Designing a minibinder against a Nocardiopsis HEPN domain protein

The target was the SAV-6107-like HEPN domain-containing protein from Nocardiopsis, or possibly one domain of it.

Target sequence: MTAHHARPERPGRHAQLADMEDQLAGTLRTLVRAFAAHGIHLGAPEARSDVDVFRWQALVWRAADKVAEAHTADGRWWVTVVLQAAAREWVSAATQYTAYSRSGAPWCVRDFAAHAGQVGVMLGRWEARVGPTPEYVV

Starting binder sequence: MKEIDKEIEELLNDDSLDDDEFLKKFHEIRQKAREKLKKSGDENAKPPIFYNYDNKQVIIYDFGGSDDEEEESVKIKTYTKGEKVKVKLFKKKK

This is the structural model for those sequences.
Amino acid sequence: MTAHHARPERPGRHAQLADMEDQLAGTLRTLVRAFAAHGIHLGAPEARSDVDVFRWQALVWRAADKVAEAHTADGRWWVTVVLQAAAREWVSAATQYTAYSRSGAPWCVRDFAAHAGQVGVMLGRWEARVGPTPEYVV
Amino acid sequence: MKEIDKEIEELLNDDSLDDDEFLKKFHEIRQKAREKLKKSGDENAKPPIFYNYDNKQVIIYDFGGSDDEEEESVKIKTYTKGEKVKVKLFKKKK
Repeated sequence: MTAHHARPERPGRHAQLADMEDQLAGTLRTLVRAFAAHGIHLGAPEARSDVDVFRWQALVWRAADKVAEAHTADGRWWVTVVLQAAAREWVSAATQYTAYSRSGAPWCVRDFAAHAGQVGVMLGRWEARVGPTPEYVV
Repeated sequence: MKEIDKEIEELLNDDSLDDDEFLKKFHEIRQKAREKLKKSGDENAKPPIFYNYDNKQVIIYDFGGSDDEEEESVKIKTYTKGEKVKVKLFKKKK
């Protein structure tokens, strides 16, 4: 009887949303720092609610456009294009967070995780490309 | 990827879908694209495929320049509802 009462292994939609918000906030902080390294300043990142995430989606998407634009002429597009891709992965993850908030559908969580993981992959490529070359390290 | 391109265009032009239906169909298309790339033999080259909800855009990054080639490249395809696909190509010599 009491076994049907408690389902602590399923903390519910709210707890899952909080976990997704934590992941978005952590990767957003890294993105904001990476954009600042390229002269694009987005302010202090917050992803504490769906309103914050929705606002930051627009900011991050515009920053992705600006970072490629800012470096086309100086030939640093190769460095910035992966940062642009990382930012767009973050926006895609944020979209799935919002869809999960609305629907509770488990596939949204899986798709969120795929996009959130790719933010890390693209940031890793950015770090490798922004890092010093042998002649630049000197 | 021609089949994927057509599915994306059809999805973006389907005015009958609500946001959840759109995202579910987009998820299915993305999974198809991933599977096709696995069959090409490069499991680590998963093309970033994005959807911008506010702008009704799908963007695909195709990182190119095989291991044998002297150039690295990225092709960026942008699909916007009601517009022709826009393609940007960038190349860098190794």

Every structure and outcome described here was predicted by computation, and none was measured in an assay.

Variant 1. We begin with Ile76Tyr, in the third strand of the binder, where the isoleucine only grazed the target's Val81 and Gln84. The predicted call was much weaker binding than for the starting design, our first baseline. The variant could not be placed on the target with confidence, so there were no new contacts to read. Perhaps a long aromatic ring did not fit the space that had held a compact, branched side chain.

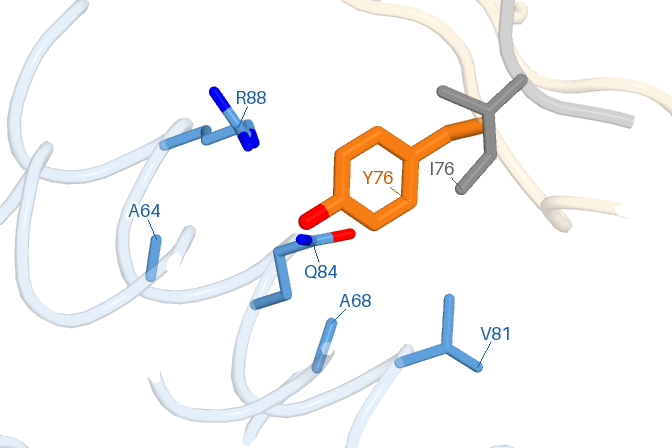
Ile76Tyr is overlaid on the earlier pose near target Val81, Gln84 and Arg88, with the old side chain gray, the new one orange and target residues blue. Each close-up shows one of several predicted models, with close polar atoms joined by dashes; the text goes by what most predictions agree on, which may be fewer bonds.

Variant 2. Next came three changes together: Asp20Trp, Phe63Met and Val74Phe. Asp20, in the binder's second helix, formed a salt bridge with target Arg102. Phe63, in the second strand, lay against target Val82 and Met122, and Val74, in the third, against target Trp77 and Val81. The takeaway was that predicted binding deteriorated sharply, and no reliable complex emerged. The variant gave up a charge pair and reshaped two hydrophobic contacts at once, so the blame could not be assigned to any one change.

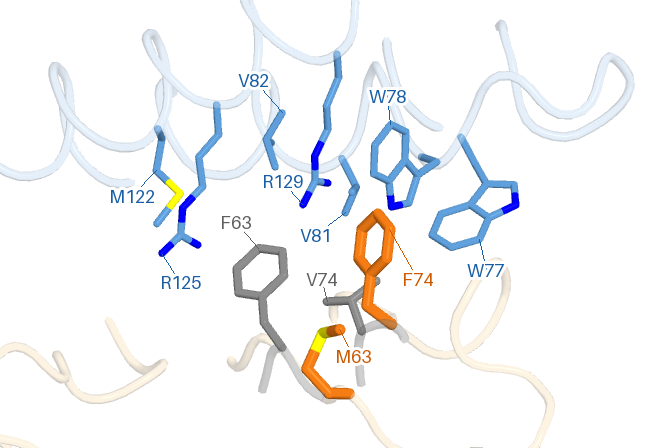
Val74Phe and Phe63Met are overlaid on the earlier pose beside target Trp77, Val81, Val82 and Met122.

Variant 3. Asp19Ala altered a residue in the binder's second helix that had no consistent contact with the target. Given this change, the model expected greatly improved binding, and the variant became the baseline. Ala19 itself only brushed target Arg102. Elsewhere, binder Arg30 gained a hydrogen bond to target His115 in place of its packing there, and binder Gln57 gained one to target Trp61, while binder Lys24 and His27 came away from target Trp107. Removing a charge from an acidic stretch may have let the helix settle differently, but the contacts did not fully explain so large a gain.

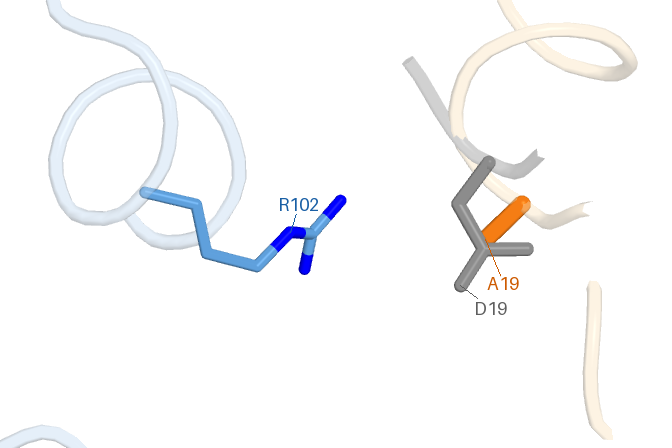
Asp19Ala is shown with target Arg102.

Variant 4. Now consider Ile49Val, Asn52Asp and Tyr61Phe together. In the binder's first strand, Ile49 had no regular partner on the target, and Asn52 rested against target Trp61. The binder's own residue 61, a tyrosine in the second strand, touched target Val81, Gln84 and Arg88 and hydrogen-bonded to the last two. The prediction was a steep drop in binding, with no trustworthy placement. The missing tyrosine hydroxyl was a natural suspect, though this variant could not separate it from the other changes.

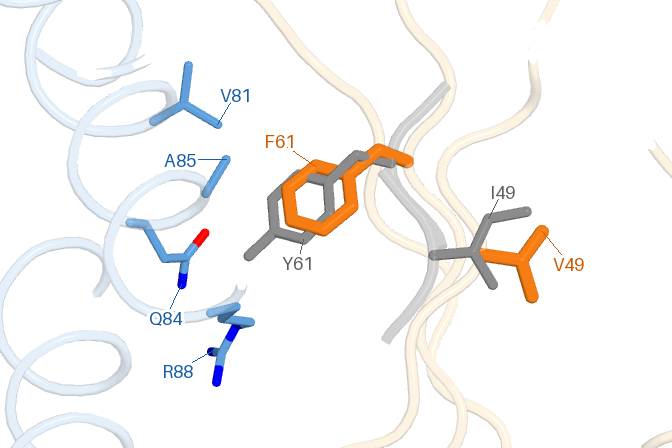
Tyr61Phe and Ile49Val are overlaid on the earlier pose, with target Val81, Gln84, Ala85 and Arg88 drawn.

Variant 5. Here Tyr61Phe stood alone, keeping the ring that lay against target Val81, Gln84 and Arg88 while deleting its hydroxyl. The takeaway was that computed binding fell far below the baseline, and the model found no convincing way to dock the binder. Since the two side chains differ by a single oxygen, the likely cause was the loss of the hydrogen bonds to target Gln84 and Arg88. Such bonds need a particular geometry, so they can help fix a binder's orientation.

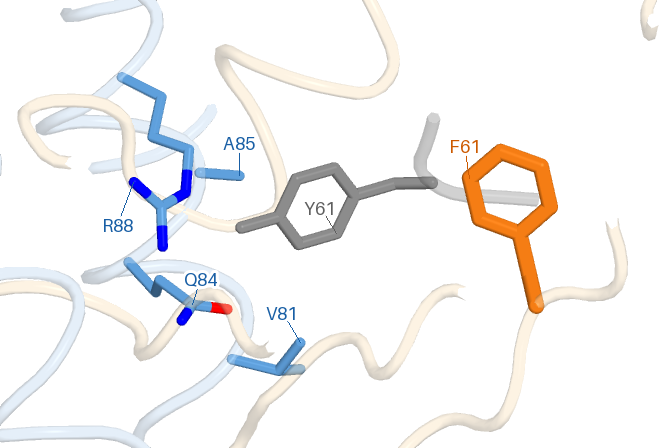
Tyr61Phe is overlaid on the earlier pose among target Val81, Gln84, Ala85 and Arg88.

Variant 6. Asn52Asp, also on its own, swapped the neutral amide lying against target Trp61 for a carboxylate of similar shape. With this change, the model expected severely diminished binding. Asp52 still touched the tryptophan and even hydrogen-bonded to it. However, binder Gln57 lost its own bond to that tryptophan, and contacts from binder Leu23 to target Trp107 and binder Ile59 to target Arg88 disappeared. In this setting, one new bond apparently did not pay for holding a charge against an aromatic ring and disturbing other contacts.

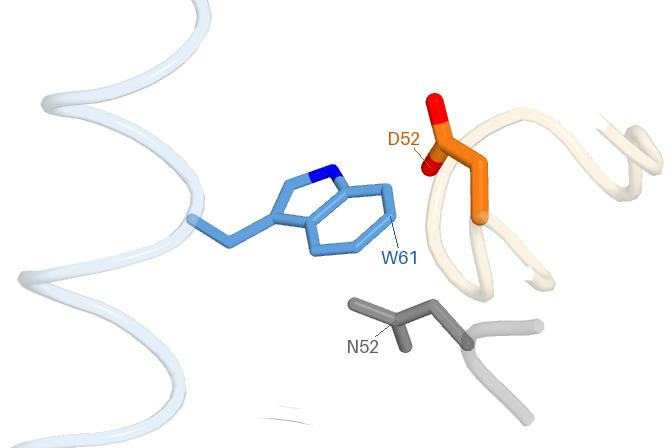
Asn52Asp is shown next to target Trp61.

Variant 7. We turn to Ala19Asp, Phe90Leu and Lys92Leu. The first restored the original aspartate where alanine had skimmed target Arg102. The others lay in the binder's fourth strand, where Phe90 touched target Thr72 and Trp77, and Lys92 lay along target Trp77 and Trp78. The predicted call was a large loss of binding, without a dependable bound arrangement. Undoing the helpful change at position 19 probably contributed. The leucines may also have suited the tryptophans poorly, but neither was tested alone.

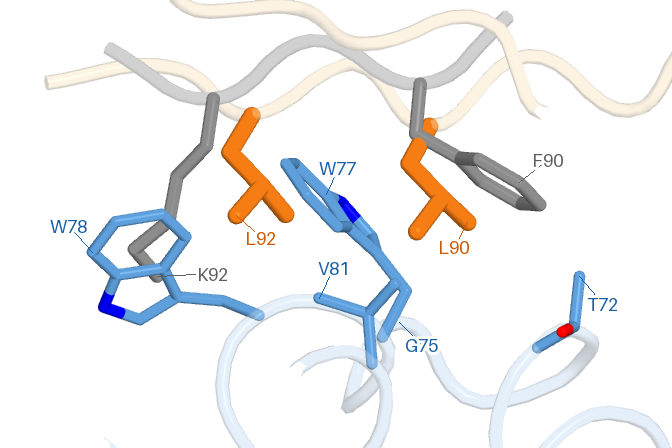
Lys92Leu and Phe90Leu are overlaid on the earlier pose near target Thr72, Trp77 and Trp78.

Variant 8. Lys92Tyr offered an aromatic ring to target Trp77 and Trp78 in place of the lysine that lay along them. Here the takeaway was that modelled binding deteriorated badly, and the binder's position became uncertain. Aromatic rings can stack well, but only with enough room and the proper angle. A rigid tyrosine may have been unable to follow a surface that a slender, flexible side chain could.

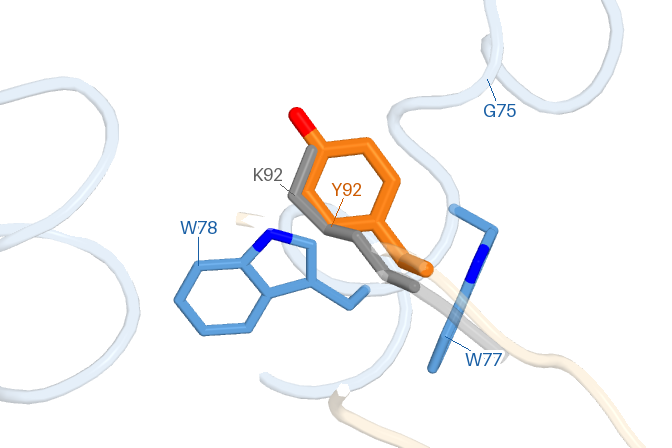
Lys92Tyr is shown with target Gly75, Trp77 and Trp78.

Variant 9. Asn52Gly removed the side chain that rested on target Trp61 altogether. Given that change, the model expected diminished binding. The binder shifted on the target, leaving Gly52 in faint contact with target Arg88 and Ser92. Binder Arg34 took over from Leu23 against target Trp107, binder Arg30 lost its hydrogen bond to target His115, and binder Phe50 left target Arg88. Glycine tends to destabilize strands, so the loss may have reflected a looser backbone as well as the missing contact.

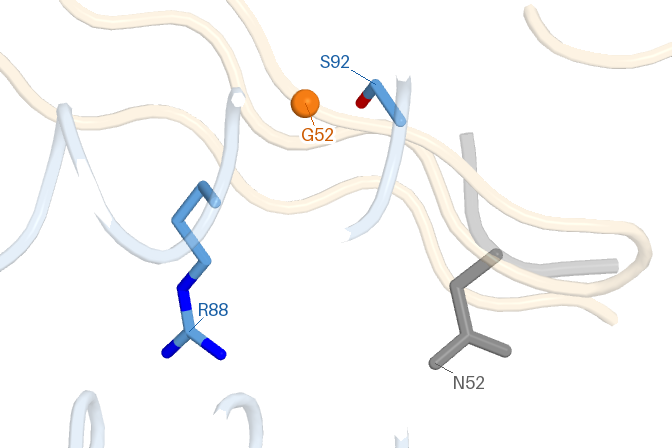
Asn52Gly is shown with target Arg88 and Ser92, with the old binder overlaid on the new pose.

Variant 10. This one combined Lys46Gln, Ile49Val and Asn52Asp. Neither Lys46, in the loop before the binder's first strand, nor Ile49 had a lasting contact with the target, while Asn52 lay against target Trp61. The predicted call was enhanced binding, and all three changes entered the baseline. Gln46 made a backbone hydrogen bond to target Gln118, and Val49 made one to target Glu89. Binder Pro48 gained contact with Glu89 as Phe50 lost it, and binder Phe63 picked up target Met122 and Arg125. Both Asp52 and Gln57 of the binder were now clear of target Trp61. A better-seated loop and strand may have driven the gain, though no single change could claim it. Notice that Asn52Asp, so costly alone, was tolerated here, perhaps because its charge no longer sat against the tryptophan.

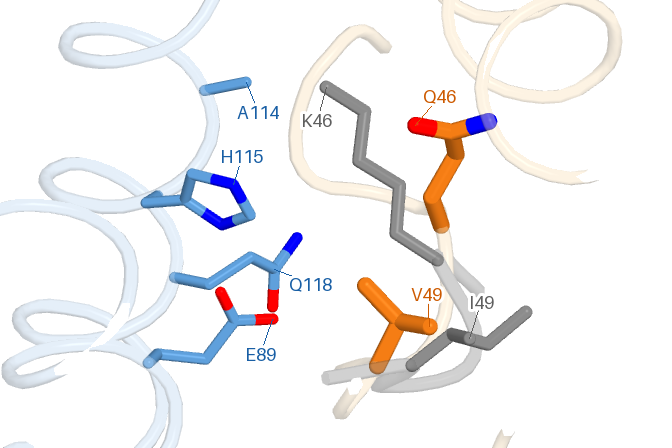
Ile49Val and Lys46Gln are shown with target Glu89, His115 and Gln118.

Variant 11. Lys92Gln put a neutral amide where the binder's lysine ran along target Trp77 and Trp78. The takeaway was that predicted binding improved, and the change was carried forward. Gln92 no longer touched Trp78, but it stayed against Trp77 and added a hydrogen bond to it. Unlike the tyrosine tried earlier, glutamine is slim and flexible, which probably let it keep the contact while placing a polar group where it could bond.

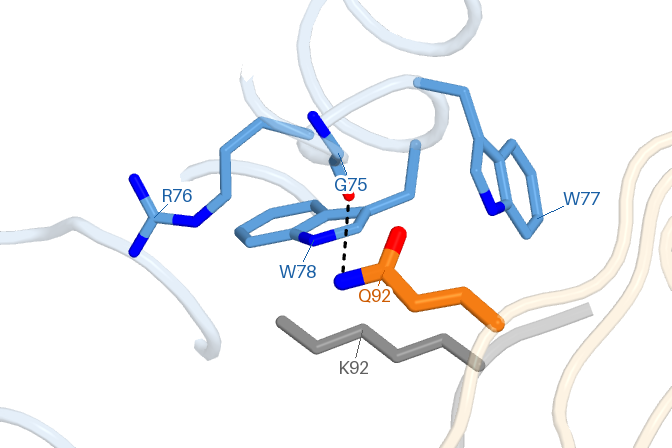
Lys92Gln is shown beside target Arg76, Trp77 and Trp78.

Variant 12. Tyr61Phe was then applied to the updated baseline, where the binder's tyrosine touched target Val81, Gln84, Ala85 and Arg88 and still hydrogen-bonded to Gln84 and Arg88. With phenylalanine there, the model expected far poorer binding and could not settle on a credible complex. The bonds gained elsewhere evidently did not substitute for those of the hydroxyl.

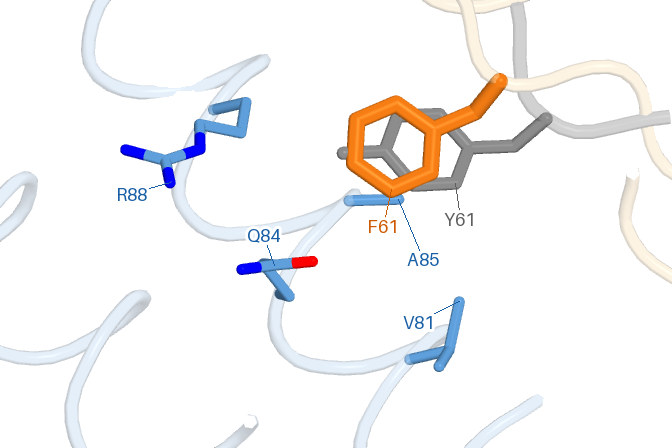
Tyr61Phe is shown with target Val81, Gln84, Ala85 and Arg88.

Variant 13. Next, Ala19Glu and Phe26Lys accompanied Tyr61Phe. Ala19 and Phe26, both in the binder's second helix, had no persistent target contacts in this baseline, while Tyr61 held its usual place against target Val81, Gln84, Ala85 and Arg88. The predicted call was greatly reduced binding. Glu19 formed a salt bridge with target Arg102, and Lys26 formed one with target Asp111 along with a hydrogen bond to target His115. Phe61 kept all four neighbors but made neither hydrogen bond, and binder Gln46 lost its backbone bond to target Gln118. The lost hydroxyl could have accounted for the drop, and two new salt bridges did not rescue the variant.

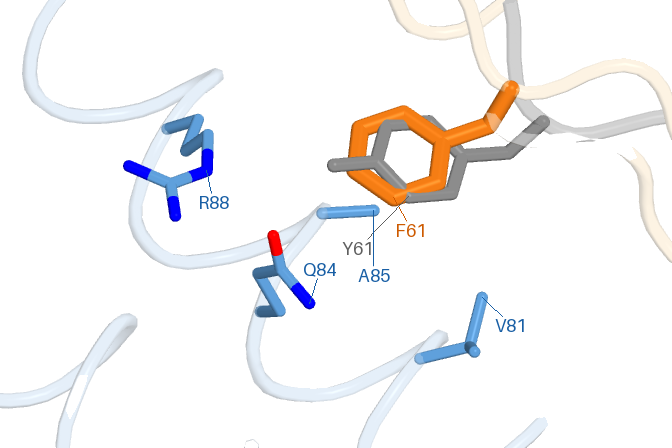
The Tyr61Phe change in this variant is shown among target Val81, Gln84, Ala85 and Arg88.

Variant 14. Here Ala19Glu and Tyr61Phe were joined by Gln92Lys. Ala19 was clear of the target, Tyr61 bonded to target Gln84 and Arg88, and Gln92 touched and bonded to target Trp77. The takeaway was a sharp deterioration in computed binding, with no reliable placement. Their separate shares were unknown, but the variant both removed the hydroxyl and reversed a helpful change at position 92.

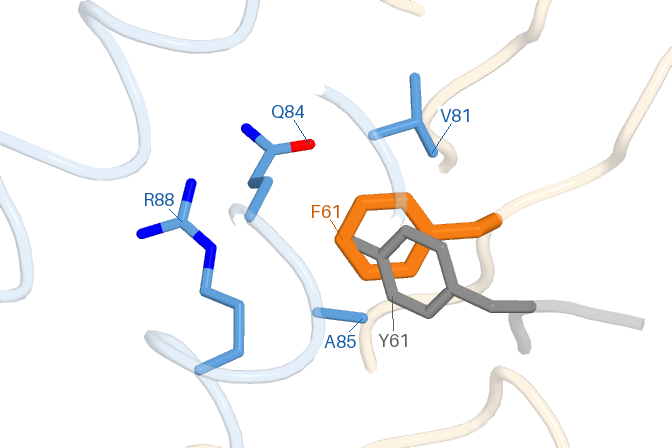
Target Val81, Gln84, Ala85 and Arg88 are drawn around this variant's Tyr61Phe change.

Variant 15. Gln57Glu added a negative charge to the binder's second strand, at a residue that no longer made regular contact with the target. Given this change, the model expected markedly diminished binding. Glu57 did not engage the target either. Binder Gln46 lost its backbone bond to target Gln118, and binder Pro48 left target Ala85 and Glu89. New contacts from binder Arg30, Phe50 and Tyr53 to target His115, Glu89 and Thr95, respectively, apparently did not compensate. The contacts did not reveal why this charge unsettled the loop.

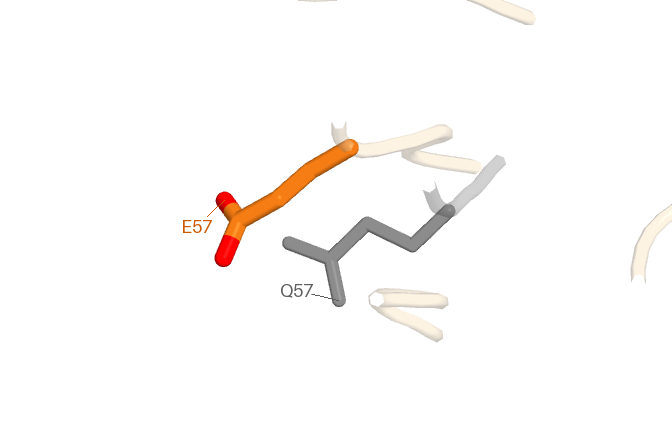
Gln57Glu is shown with no target residue close enough to be drawn.

Variant 16. Phe26Lys on its own replaced a hydrophobic ring in the binder's second helix, one without a consistent target partner. The predicted call was much weaker binding, and no bound position could be trusted. The phenylalanine may have supported the binder's own fold, a job that lysine would do poorly. This change could therefore have contributed to the drop in variant 13 as well.

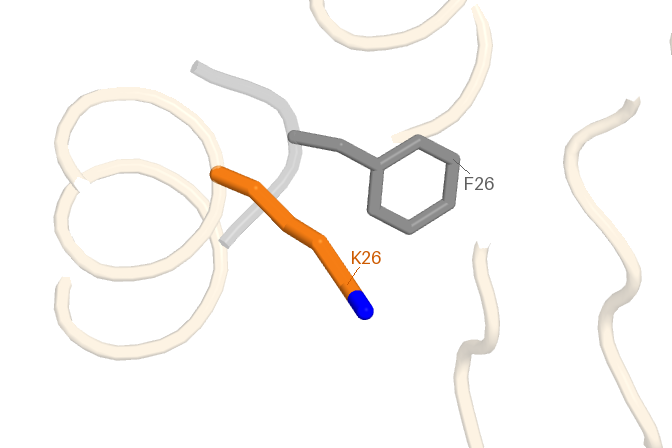
Phe26Lys is overlaid on the earlier pose, with no target residue near enough to be drawn.

The best design overall was variant 11, which carried Asp19Ala, Lys46Gln, Ile49Val, Asn52Asp and Lys92Gln. Its interface was modelled with confidence, and its predicted binding was far better than that of the starting design.

Final binder sequence: MKEIDKEIEELLNDDSLDADEFLKKFHEIRQKAREKLKKSGDENAQPPVFYDYDNKQVIIYDFGGSDDEEEESVKIKTYTKGEKVKVKLFKQKK

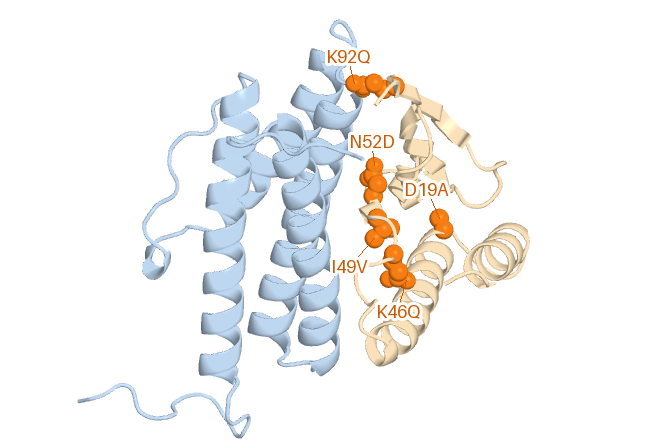
The whole final complex is shown with the target pale blue, the binder pale orange and the side chains that differ from the start as orange spheres.

So what did this target want? The predictions favored a binder that laid its strands across the target's helices, anchored by a tyrosine at binder position 61. Its ring covered target Val81 and Ala85, and it hydrogen-bonded to target Gln84 and Arg88. Every variant with phenylalanine there was predicted to bind far worse.

Around that anchor, the favored design kept hydrophobic side chains, although most were never varied alone. Binder Phe50 met target Trp61 and Arg88, Phe63 met target Val82, Met122 and Arg125, and Val74, Ile76 and Phe90 together covered target Trp77 and Val81. Binder Pro48 and Tyr51 added contacts with target Met122 and His115, respectively. For polar contacts, the predictions favored a slim, neutral glutamine at binder position 92 against target Trp77, and backbone bonds from binder positions 46 and 49 to target Gln118 and Glu89. Binder His27 also bonded to target Asp111, and binder Glu72 paired with target Arg129.

The predictions argued against bulky tyrosines at binder positions 76 and 92, glycine at 52, and aspartate at 52 when it sat against target Trp61. Even at positions with little or no target contact, they favored uncharged residues: alanine over aspartate at 19, phenylalanine over lysine at 26, and glutamine over glutamate at 57.